# Nanobody substitutions against a DUF6817 domain-containing protein

Target, a DUF6817 domain-containing protein: MTALSPATDQAVTLLREFGAESITHPGGTLLTHLQRVQARLATWQARPALQLAGLCHAFYGTDGFPTPLLSLDRRGDLAAVIGAEAEAIVYLYASCDRKATYPALHQANAAFHDRFTGLSHVPELQSRHDFTELTAANELDLAIADSAVHDMWGPQLLALFTRVQKLLSADAWLACRTALAAPTSQPTNHDAGSNKSARKADQR

Starting nanobody binder, numbered sequentially along the chain: DVQLQASGGGSVQAGGSLRLSCVASQNIFGVNAMGWYRQVPGSQRERVALIYNGRAKAAGSVEGRFTISRDNAKNSIYLQMNNLKPEDSAVYYCRANVGGDYWGQGTQVTVSS

Predicted complex (target, then binder):
């Protein structure tokens, strides 16, 4: 029950109006993915604005999934539901040009490249923390929801989060290490087949 | 329910190229993980390439030779296979994760030495 946060209830209502329950997504629907991201941020003790940004992070699209639910000229409509602080985090997350931004993200004065405007800026430290924490929560949900994603990109994701470790909460960093530290041990037959069972020991 | 139709297989000599296509019966693209797998009789399916969340990557065994791509307007993914080797001979399957795994029926690739 989410009755302890009227903003969360209103945000879920808005997400349903834009079809988030009908959009397929690894692990279920877009809405269930967004709710898991919010819950993970809550587990990491994120403040309410960051939790709301997690729930709403798909509204403007992202570099990885650019189709928006809500056009950028309606940012005021989202801000009216979740507040200006949370909406600013949603915009920052959606605006990231990942190829241009990720390589230097760990550096304090590194430019953040905005894919909507084509311009760059240097975010305040809190914004860098919020962006990185939300990135971890979102990427872990996706890698956990699909073992193929974990296997193919786990090492690259762990390398990214290792580089930006100082921007993550301790809980987020622990979660990244736990979820991404090794590829899923997938013997060609698992325990049910004729293959070797020692693959987990061999792969660690 | 989602249906995936793989095509474009065939016979080529070693060093040749093929392009596989997989068309979906409905628009399932976006962050959904989609990819290509291959299977030789008597073995388990091997992941060949995956596209997910704006990222594309081929497995190490075919890195540099195979490229996965997506065309959302045509509800399709593709596998460009270059410099083919006899060990690439297999049935190739497309896969989509849309709240569960969906598989195409496969297309045979045969590479003669």
């Amino acid at each position: 029950m989410t009755a302890l946060s009227p903003a969360t209830d209103q945000a879920v209502t808005l997400l349903r109006e834009f079809g988030a329950e009908s959009i397929t997504h690894p692990g279920g629907t877009l809405l269930t993915h967004l709710q898991r991201v919010q819950a993970r941020l809550a587990t990491w003790q994120a403040r309410p604005a960051l939790q709301l940004a997690g729930l709403c992070h798909a509204f403007y699209g992202t570099d990885g999934f650019p189709t928006p639910l809500l056009s950028l000229d309606r940012r005021g409509d989202l801000a009216a539901v979740i507040g200006a602080e949370a909406e600013a985090i949603v915009y920052l997350y959606a605006s990231c040009d990942r190829k241009a931004t990720y390589p230097a993200l760990h550096q304090a004065n590194a430019a953040f490249h905005d894919r909507f405007t084509g311009l760059s800026h240097v975010p305040e430290l809190q914004s860098r923390h919020d962006f990185t924490e939300l990135t971890a929560a979102n990427e872990l949900d996706l890698a956990i929801a699909d073992s193929a994603v974990h296997d193919m990109w786990g090492p690259q994701l762990l390398a990214l989060f290792t580089r930006v470790q100082k921007l993550l909460s301790a809980d987020a960093w622990l979660a990244c290490r736990t979820a991404l530290a090794a590829p899923t041990s997938q013997p060609t037959n698992h325990d049910a087949g004729s293959n070797k069972s020692a693959r987990k020991a061999d792969q660690r | 329910d989602v249906q995936l139709q793989a095509s474009g297989g065939g016979s080529v000599q070693a060093g040749g190229s093929l392009r596989l296509s997989c068309v979906a019966s409905q628009n399932i693209f976006g962050v959904n993980a989609m990819g290509w797998y291959r299977q030789v009789p008597g073995s388990q399916r091997e992941r060949v390439a995956l596209i997910y969340n704006g990222r594309a990557k081929a497995a190490g065994s075919v890195e540099g030779r195979f490229t996965i791509s997506r065309d959302n307007a045509k509800n399709s993914i593709y596998l460009q296979m270059n410099n083919l080797k006899p060990e690439d001979s297999a049935v190739y399957y497309c896969r989509a994760n849309v709240g569960g795994d969906y598989w195409g029926q496969g297309t045979q690739v045969t590479v003669s030495s």

Every structure and binding outcome here comes from computational prediction rather than measurement.

## CDR2 and CDR3 around target E139 and D146

Once L50Y is made in CDR2, the binder is predicted to grip the target more tightly than the starting sequence does. Leucine lies against target A148, V149, M152 and W153. Tyrosine gives up V149 but keeps the others, and reaches target D146 to form a hydrogen bond. The gain probably comes from a ring that covers the hydrophobic patch while its hydroxyl serves the adjacent carboxylate. This variant becomes the parent sequence.

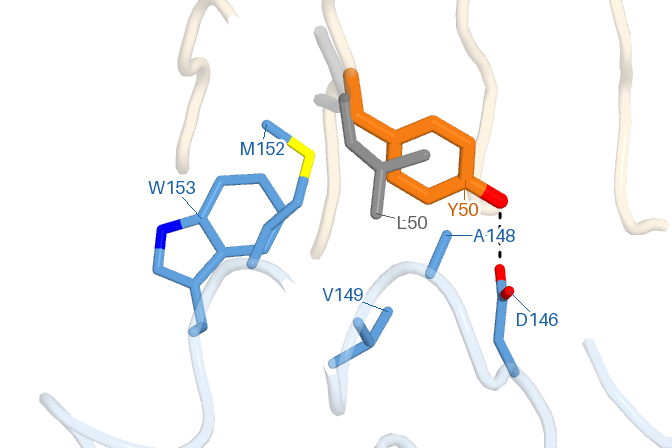
L50Y with target D146, A148, V149, M152 and W153; close-ups show the old side chain in gray, the new one in orange and target residues in blue. Dashes in these pictures mark polar contacts in a single prediction; the text follows the consensus of the predictions, so the two can differ.

Against the parent sequence, the CDR3 variant R95D is predicted to bind far more weakly and is discarded. Arginine forms a salt bridge with target D146, whereas aspartate finds no lasting partner and may be repelled. The binder shifts, gaining a hydrogen bond from its N53 backbone to target R98. Meanwhile, binder N97 loses target P26 and A145, and binder G99 loses its backbone hydrogen bond with target H25.

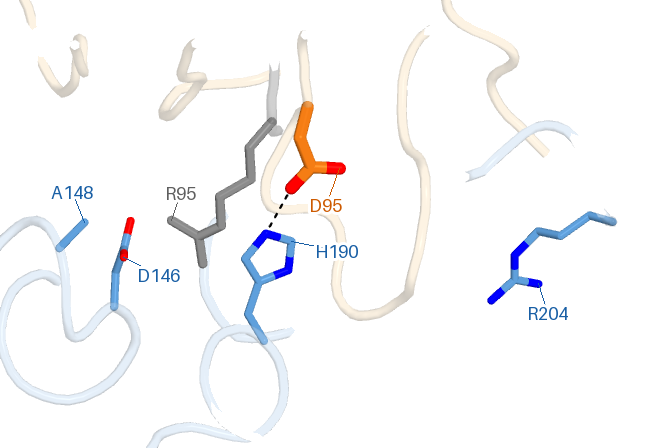
R95D with target D146, A148, H190 and R204.

With R55L in CDR2 and D101K in CDR3 installed, the nanobody is modelled as an inferior binder, and neither substitution is kept. Leucine preserves the arginine's packing against target W153 but cannot replace its salt bridge to target E139. Position 101 has no persistent contact before or after. In the shifted complex, binder R45 pairs with target D202, and binder N53 trades target R98 and L142 for G64, but binder R95 separates from target D146. The broken salt bridges plausibly outweigh the new one.

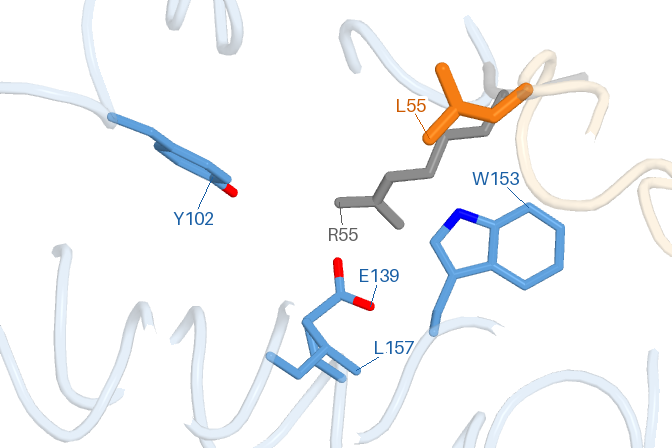
R55L with target Y102, E139, W153 and L157.

Making N53G in CDR2 and D101F in CDR3 tightens the predicted grip, and both enter the parent sequence. Asparagine hydrogen-bonds to target R98 and E139 and rests against L142, while glycine only grazes target G64 and F65. Phenylalanine brushes target A145, D146, D191 and N195, where aspartate has no stable contact. These light contacts do not readily explain the gain. Backbone freedom at position 53 or removal of a negative charge near target D146 could contribute.

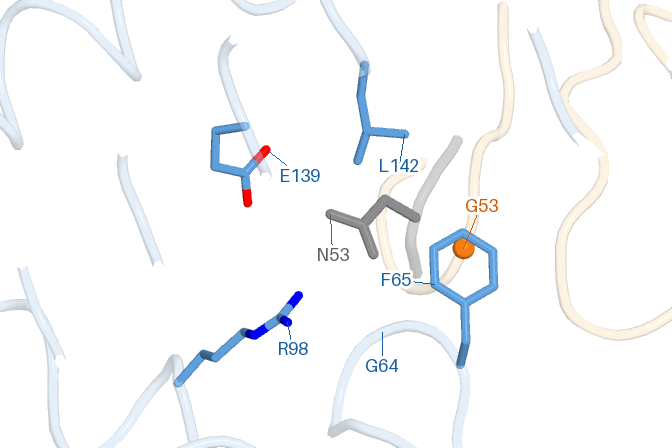
N53G with target G64, F65, R98, E139 and L142.

## CDR2 and CDR1 along the hydrophobic surface

Compared with the parent sequence, the variant carrying Y52V in CDR2 and V98I in CDR3 is predicted to bind far more weakly and is dropped. In the parent, binder Y52 lies against target F65, L142 and V149, and binder V98 skims target T24 and H25. The variant cannot be placed reliably on the target, so its contacts are unknown. Valine may be too short at position 52, although V98I could also be responsible.

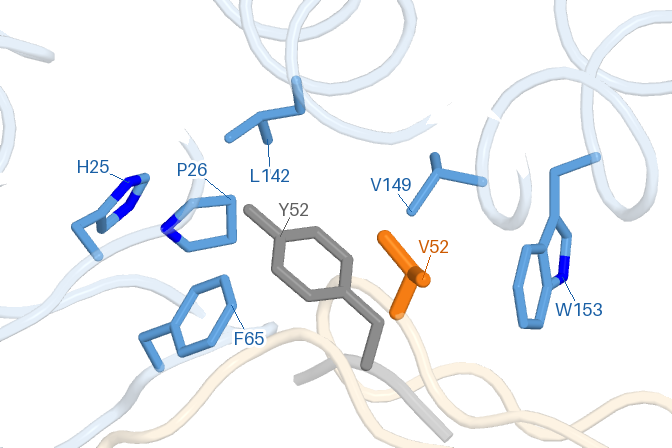
Y52V overlaid on the parent pose, with target F65, L142, V149 and W153.

With A59P installed in CDR2, the nanobody is expected to be a far inferior binder, so alanine stays. That alanine makes only glancing contact with target M152, too little to explain why the variant has no dependable binding orientation. Proline restricts the backbone and removes an amide hydrogen, so it may distort the segment supporting CDR2.

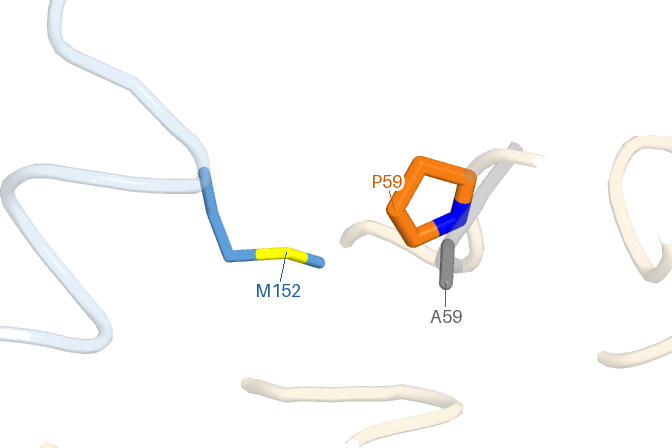
A59P overlaid on the parent pose, with target M152.

Once A33P in CDR1 and Y52M in CDR2 are made, the binder is predicted to hold the target more tightly, and both join the parent sequence. Alanine only brushes target P26 and D146, whereas proline settles against P26. Methionine retains the tyrosine's contacts with target L142 and V149 but leaves F65. As the binder shifts, its F29 takes up target F65 and its N32 gains a hydrogen bond to the backbone of target T24. A better-seated CDR1 may explain the gain, which cannot be assigned to either substitution alone.

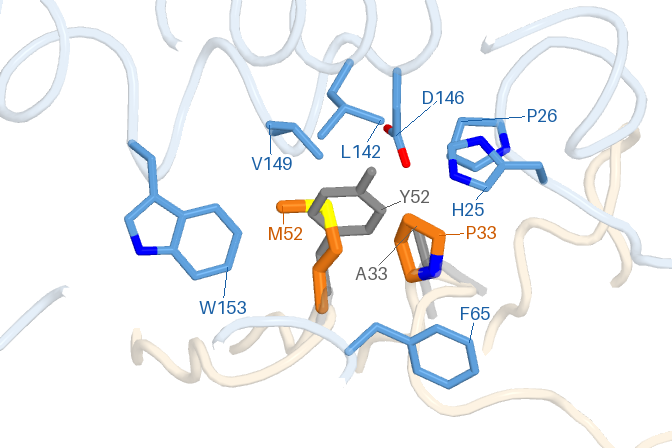
Y52M and A33P with target P26, F65, L142, D146 and V149.

The CDR1 variant G30F and the parent sequence are predicted to bind about equally, so glycine is retained. Glycine scarcely reaches target F65, while phenylalanine packs against both target F65 and P66. Binder Q44 also meets target N189, but binder F29 loses target F65. The neighboring phenylalanines may simply be exchanging the same surface.

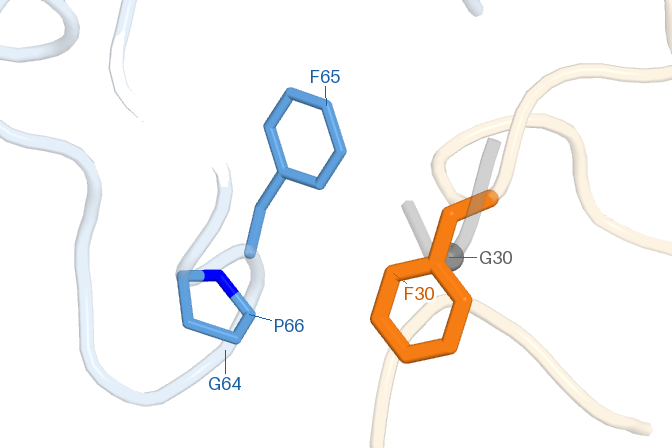
G30F with target G64, F65 and P66.

## Contacts with the target helices and the I23–G28 loop

With R55G in CDR2 and Y102E in CDR3 installed, the nanobody is modelled as a far poorer binder, and the pair is rejected. Glycine removes the side chain that bridges to target E139 and covers W153, while binder Y102 has no sustained target contact to lose. No reliable complex emerges. As with R55L, loss of the salt bridge is a plausible cost, even though the arginine sits near the like charge of target R98. Neither trial isolates position 55.

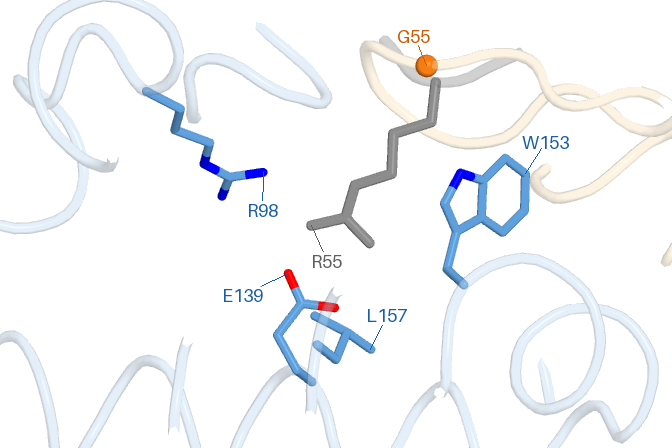
R55G overlaid on the parent pose, with target R98, E139, W153 and L157.

After V31L is made in CDR1, the binder is expected to grip about as tightly as the parent sequence, which stays unchanged. Valine and leucine both rest against target H25 and F65. The site appears to accept either aliphatic side chain without rewarding the extra carbon.

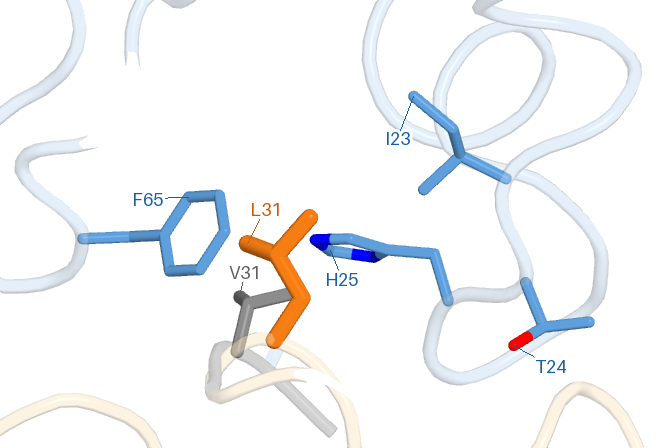
V31L with target I23, T24, H25 and F65.

Relative to the parent sequence, the variant with N32G in CDR1 and A56D in CDR2 has far weaker predicted binding and is set aside. Binder N32 hydrogen-bonds to both the backbone and side chain of target T24, and binder A56 lightly touches target W153. The variant's placement is uncertain. Removing the asparagine amide could release CDR1, and a carboxylate beside tryptophan could also be unfavorable.

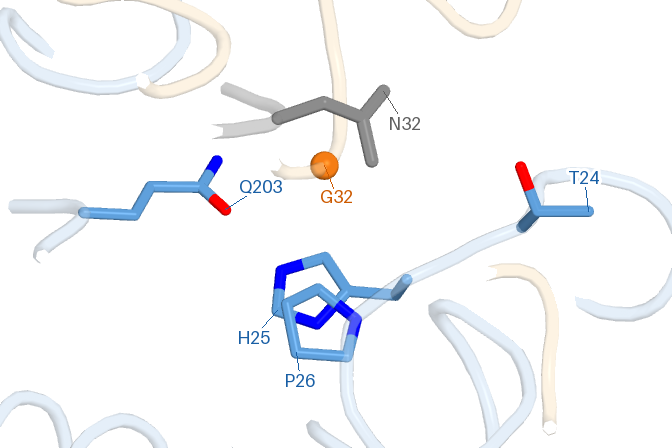
N32G with target T24, H25, P26 and Q203.

Installing Y50R in CDR2 and F101M in CDR3 yields a predicted binder that is far inferior, and neither is carried forward. In the parent sequence both rings lie against target D146, with tyrosine also hydrogen-bonding to it and covering target A148, M152 and W153. The variant has no trustworthy bound structure. Arginine might seem suited to a nearby aspartate, but it may fit this largely hydrophobic patch poorly. Loss of the ring at position 101 may also matter.

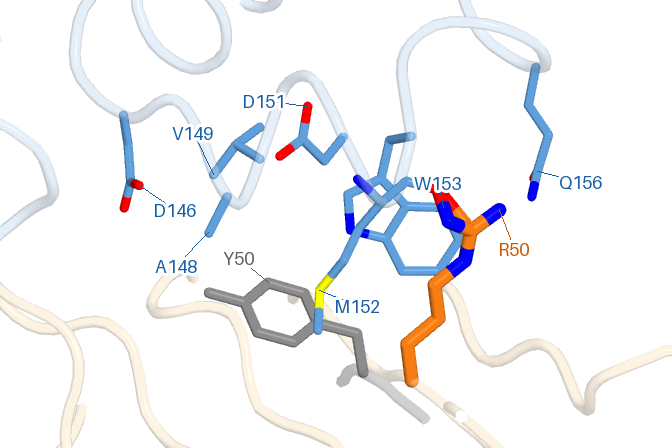
Y50R with target D146, A148, D151, M152 and W153.

## CDR3 and the surrounding contacts

Once V98G and F101E are made in CDR3, the binder is predicted to grip more loosely, and the parent sequence stands. Valine packs against target T24, whereas glycine only skims target T24, H25 and G28. Glutamate loses the phenylalanine's contact with target D146 and finds no stable replacement. The binder also shifts, drawing its F29 off target F65. Reduced packing and repulsion between carboxylates are both plausible causes.

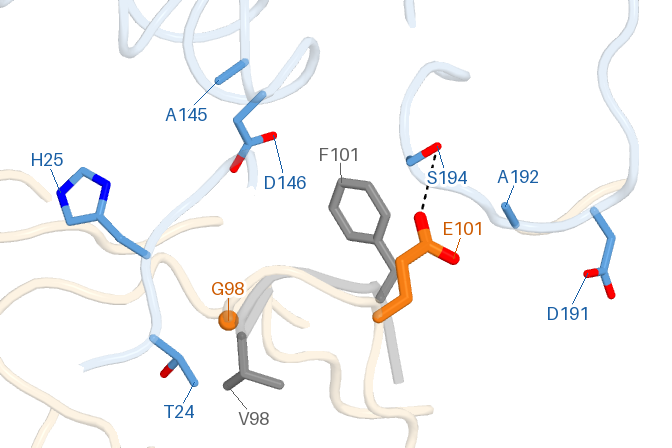
F101E and V98G with target T24, H25, A145 and D146.

The variant combining F29L in CDR1 with K57R in CDR2 is computed to bind much like the parent sequence and is not adopted. Leucine keeps the phenylalanine's contacts with target I23 and F65. Arginine, like lysine, lies along target M152 and W153 and hydrogen-bonds to the M152 backbone. Binder R47 adds packing against target D151 without evident benefit. Both substitutions seem to preserve the chemistry their sites use.

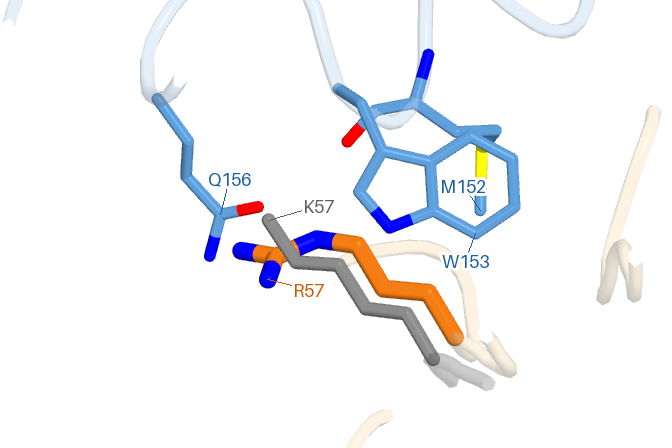
K57R with target M152, W153 and Q156.

With G99R installed in CDR3, the nanobody is expected to be an inferior binder, so glycine remains. Glycine sits lightly against target T24, H25, G27 and G28, and arginine makes fuller contact with T24 and G28. However, binder F29 leaves target F65, binder N32 loses its hydrogen bond to the target T24 backbone, and binder N97 leaves target P26. The added bulk probably disturbs the fit around this loop.

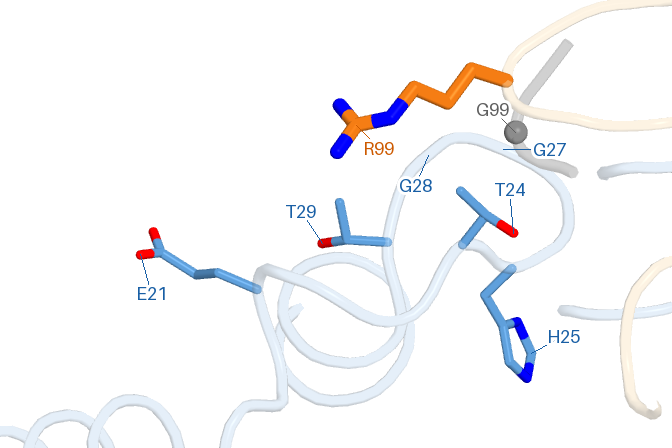
G99R with target T24, H25, G27 and G28.

Against the parent sequence, the CDR3 variant R95W is predicted to bind far more weakly and is discarded. Tryptophan cannot reproduce the arginine's salt bridge to target D146, and no well-defined binding mode is found. Since an acidic and an aromatic replacement each carry a large cost alone, the charge pair is likely important.

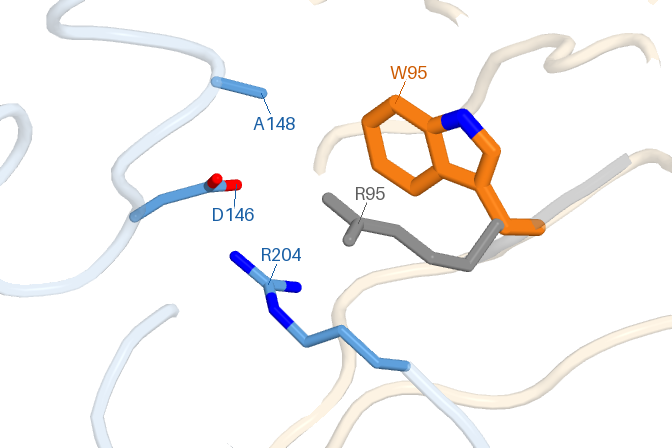
R95W overlaid on the parent pose, with target D146, A148 and R204.

## The whole interface

The best design carries A33P, L50Y, Y52M, N53G and D101F. Its interface is modelled with confidence, and its predicted binding is far stronger than that of the starting nanobody.

Final sequence: DVQLQASGGGSVQAGGSLRLSCVASQNIFGVNPMGWYRQVPGSQRERVAYIMGGRAKAAGSVEGRFTISRDNAKNSIYLQMNNLKPEDSAVYYCRANVGGFYWGQGTQVTVSS

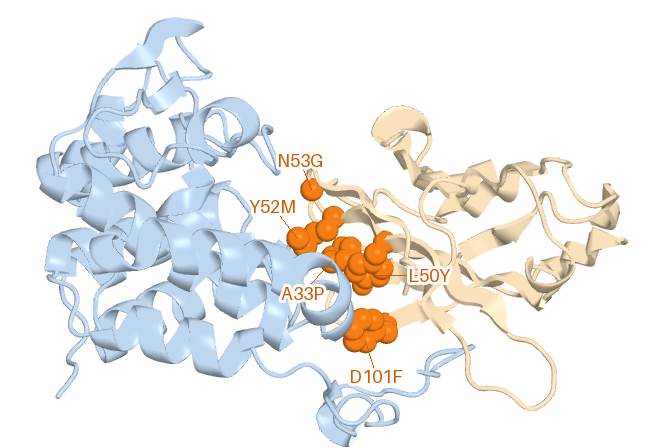
The final complex, with the target in pale blue, the binder in pale orange and side chains that differ from the start as orange spheres.

The predictions favor a binder that surrounds target D146 with complementary groups: a positive charge from R95, hydrogen bonds from Y50 and N97, and packing from F101. Single substitutions support R95 and Y50 most directly. Further salt bridges join binder R55 to target E139, framework R47 to target D151, and framework D1 to target R199.

On the helical surface of target L142, A148, V149, M152 and W153, the favored side chains are large and offer nonpolar surface, as binder Y50 and M52 do. Either long basic residue appears to serve at position 57. Along target I23–P26 and F65, the models favor hydrophobic residues at binder positions 29, 31 and 98, a hydrogen-bonding amide at 32 and proline at 33. Apart from position 31, these last preferences rest on paired substitutions, as do those for binder M52, G53 and F101.

The predictions argue against replacing binder R95, putting proline at position 59 or crowding position 99 with arginine. Less directly, they disfavor removing binder R55 or N32, shortening position 52 to valine, and placing charges at 50, 56 or 101. Added packing is not expected to help when it displaces contacts that the binder already makes.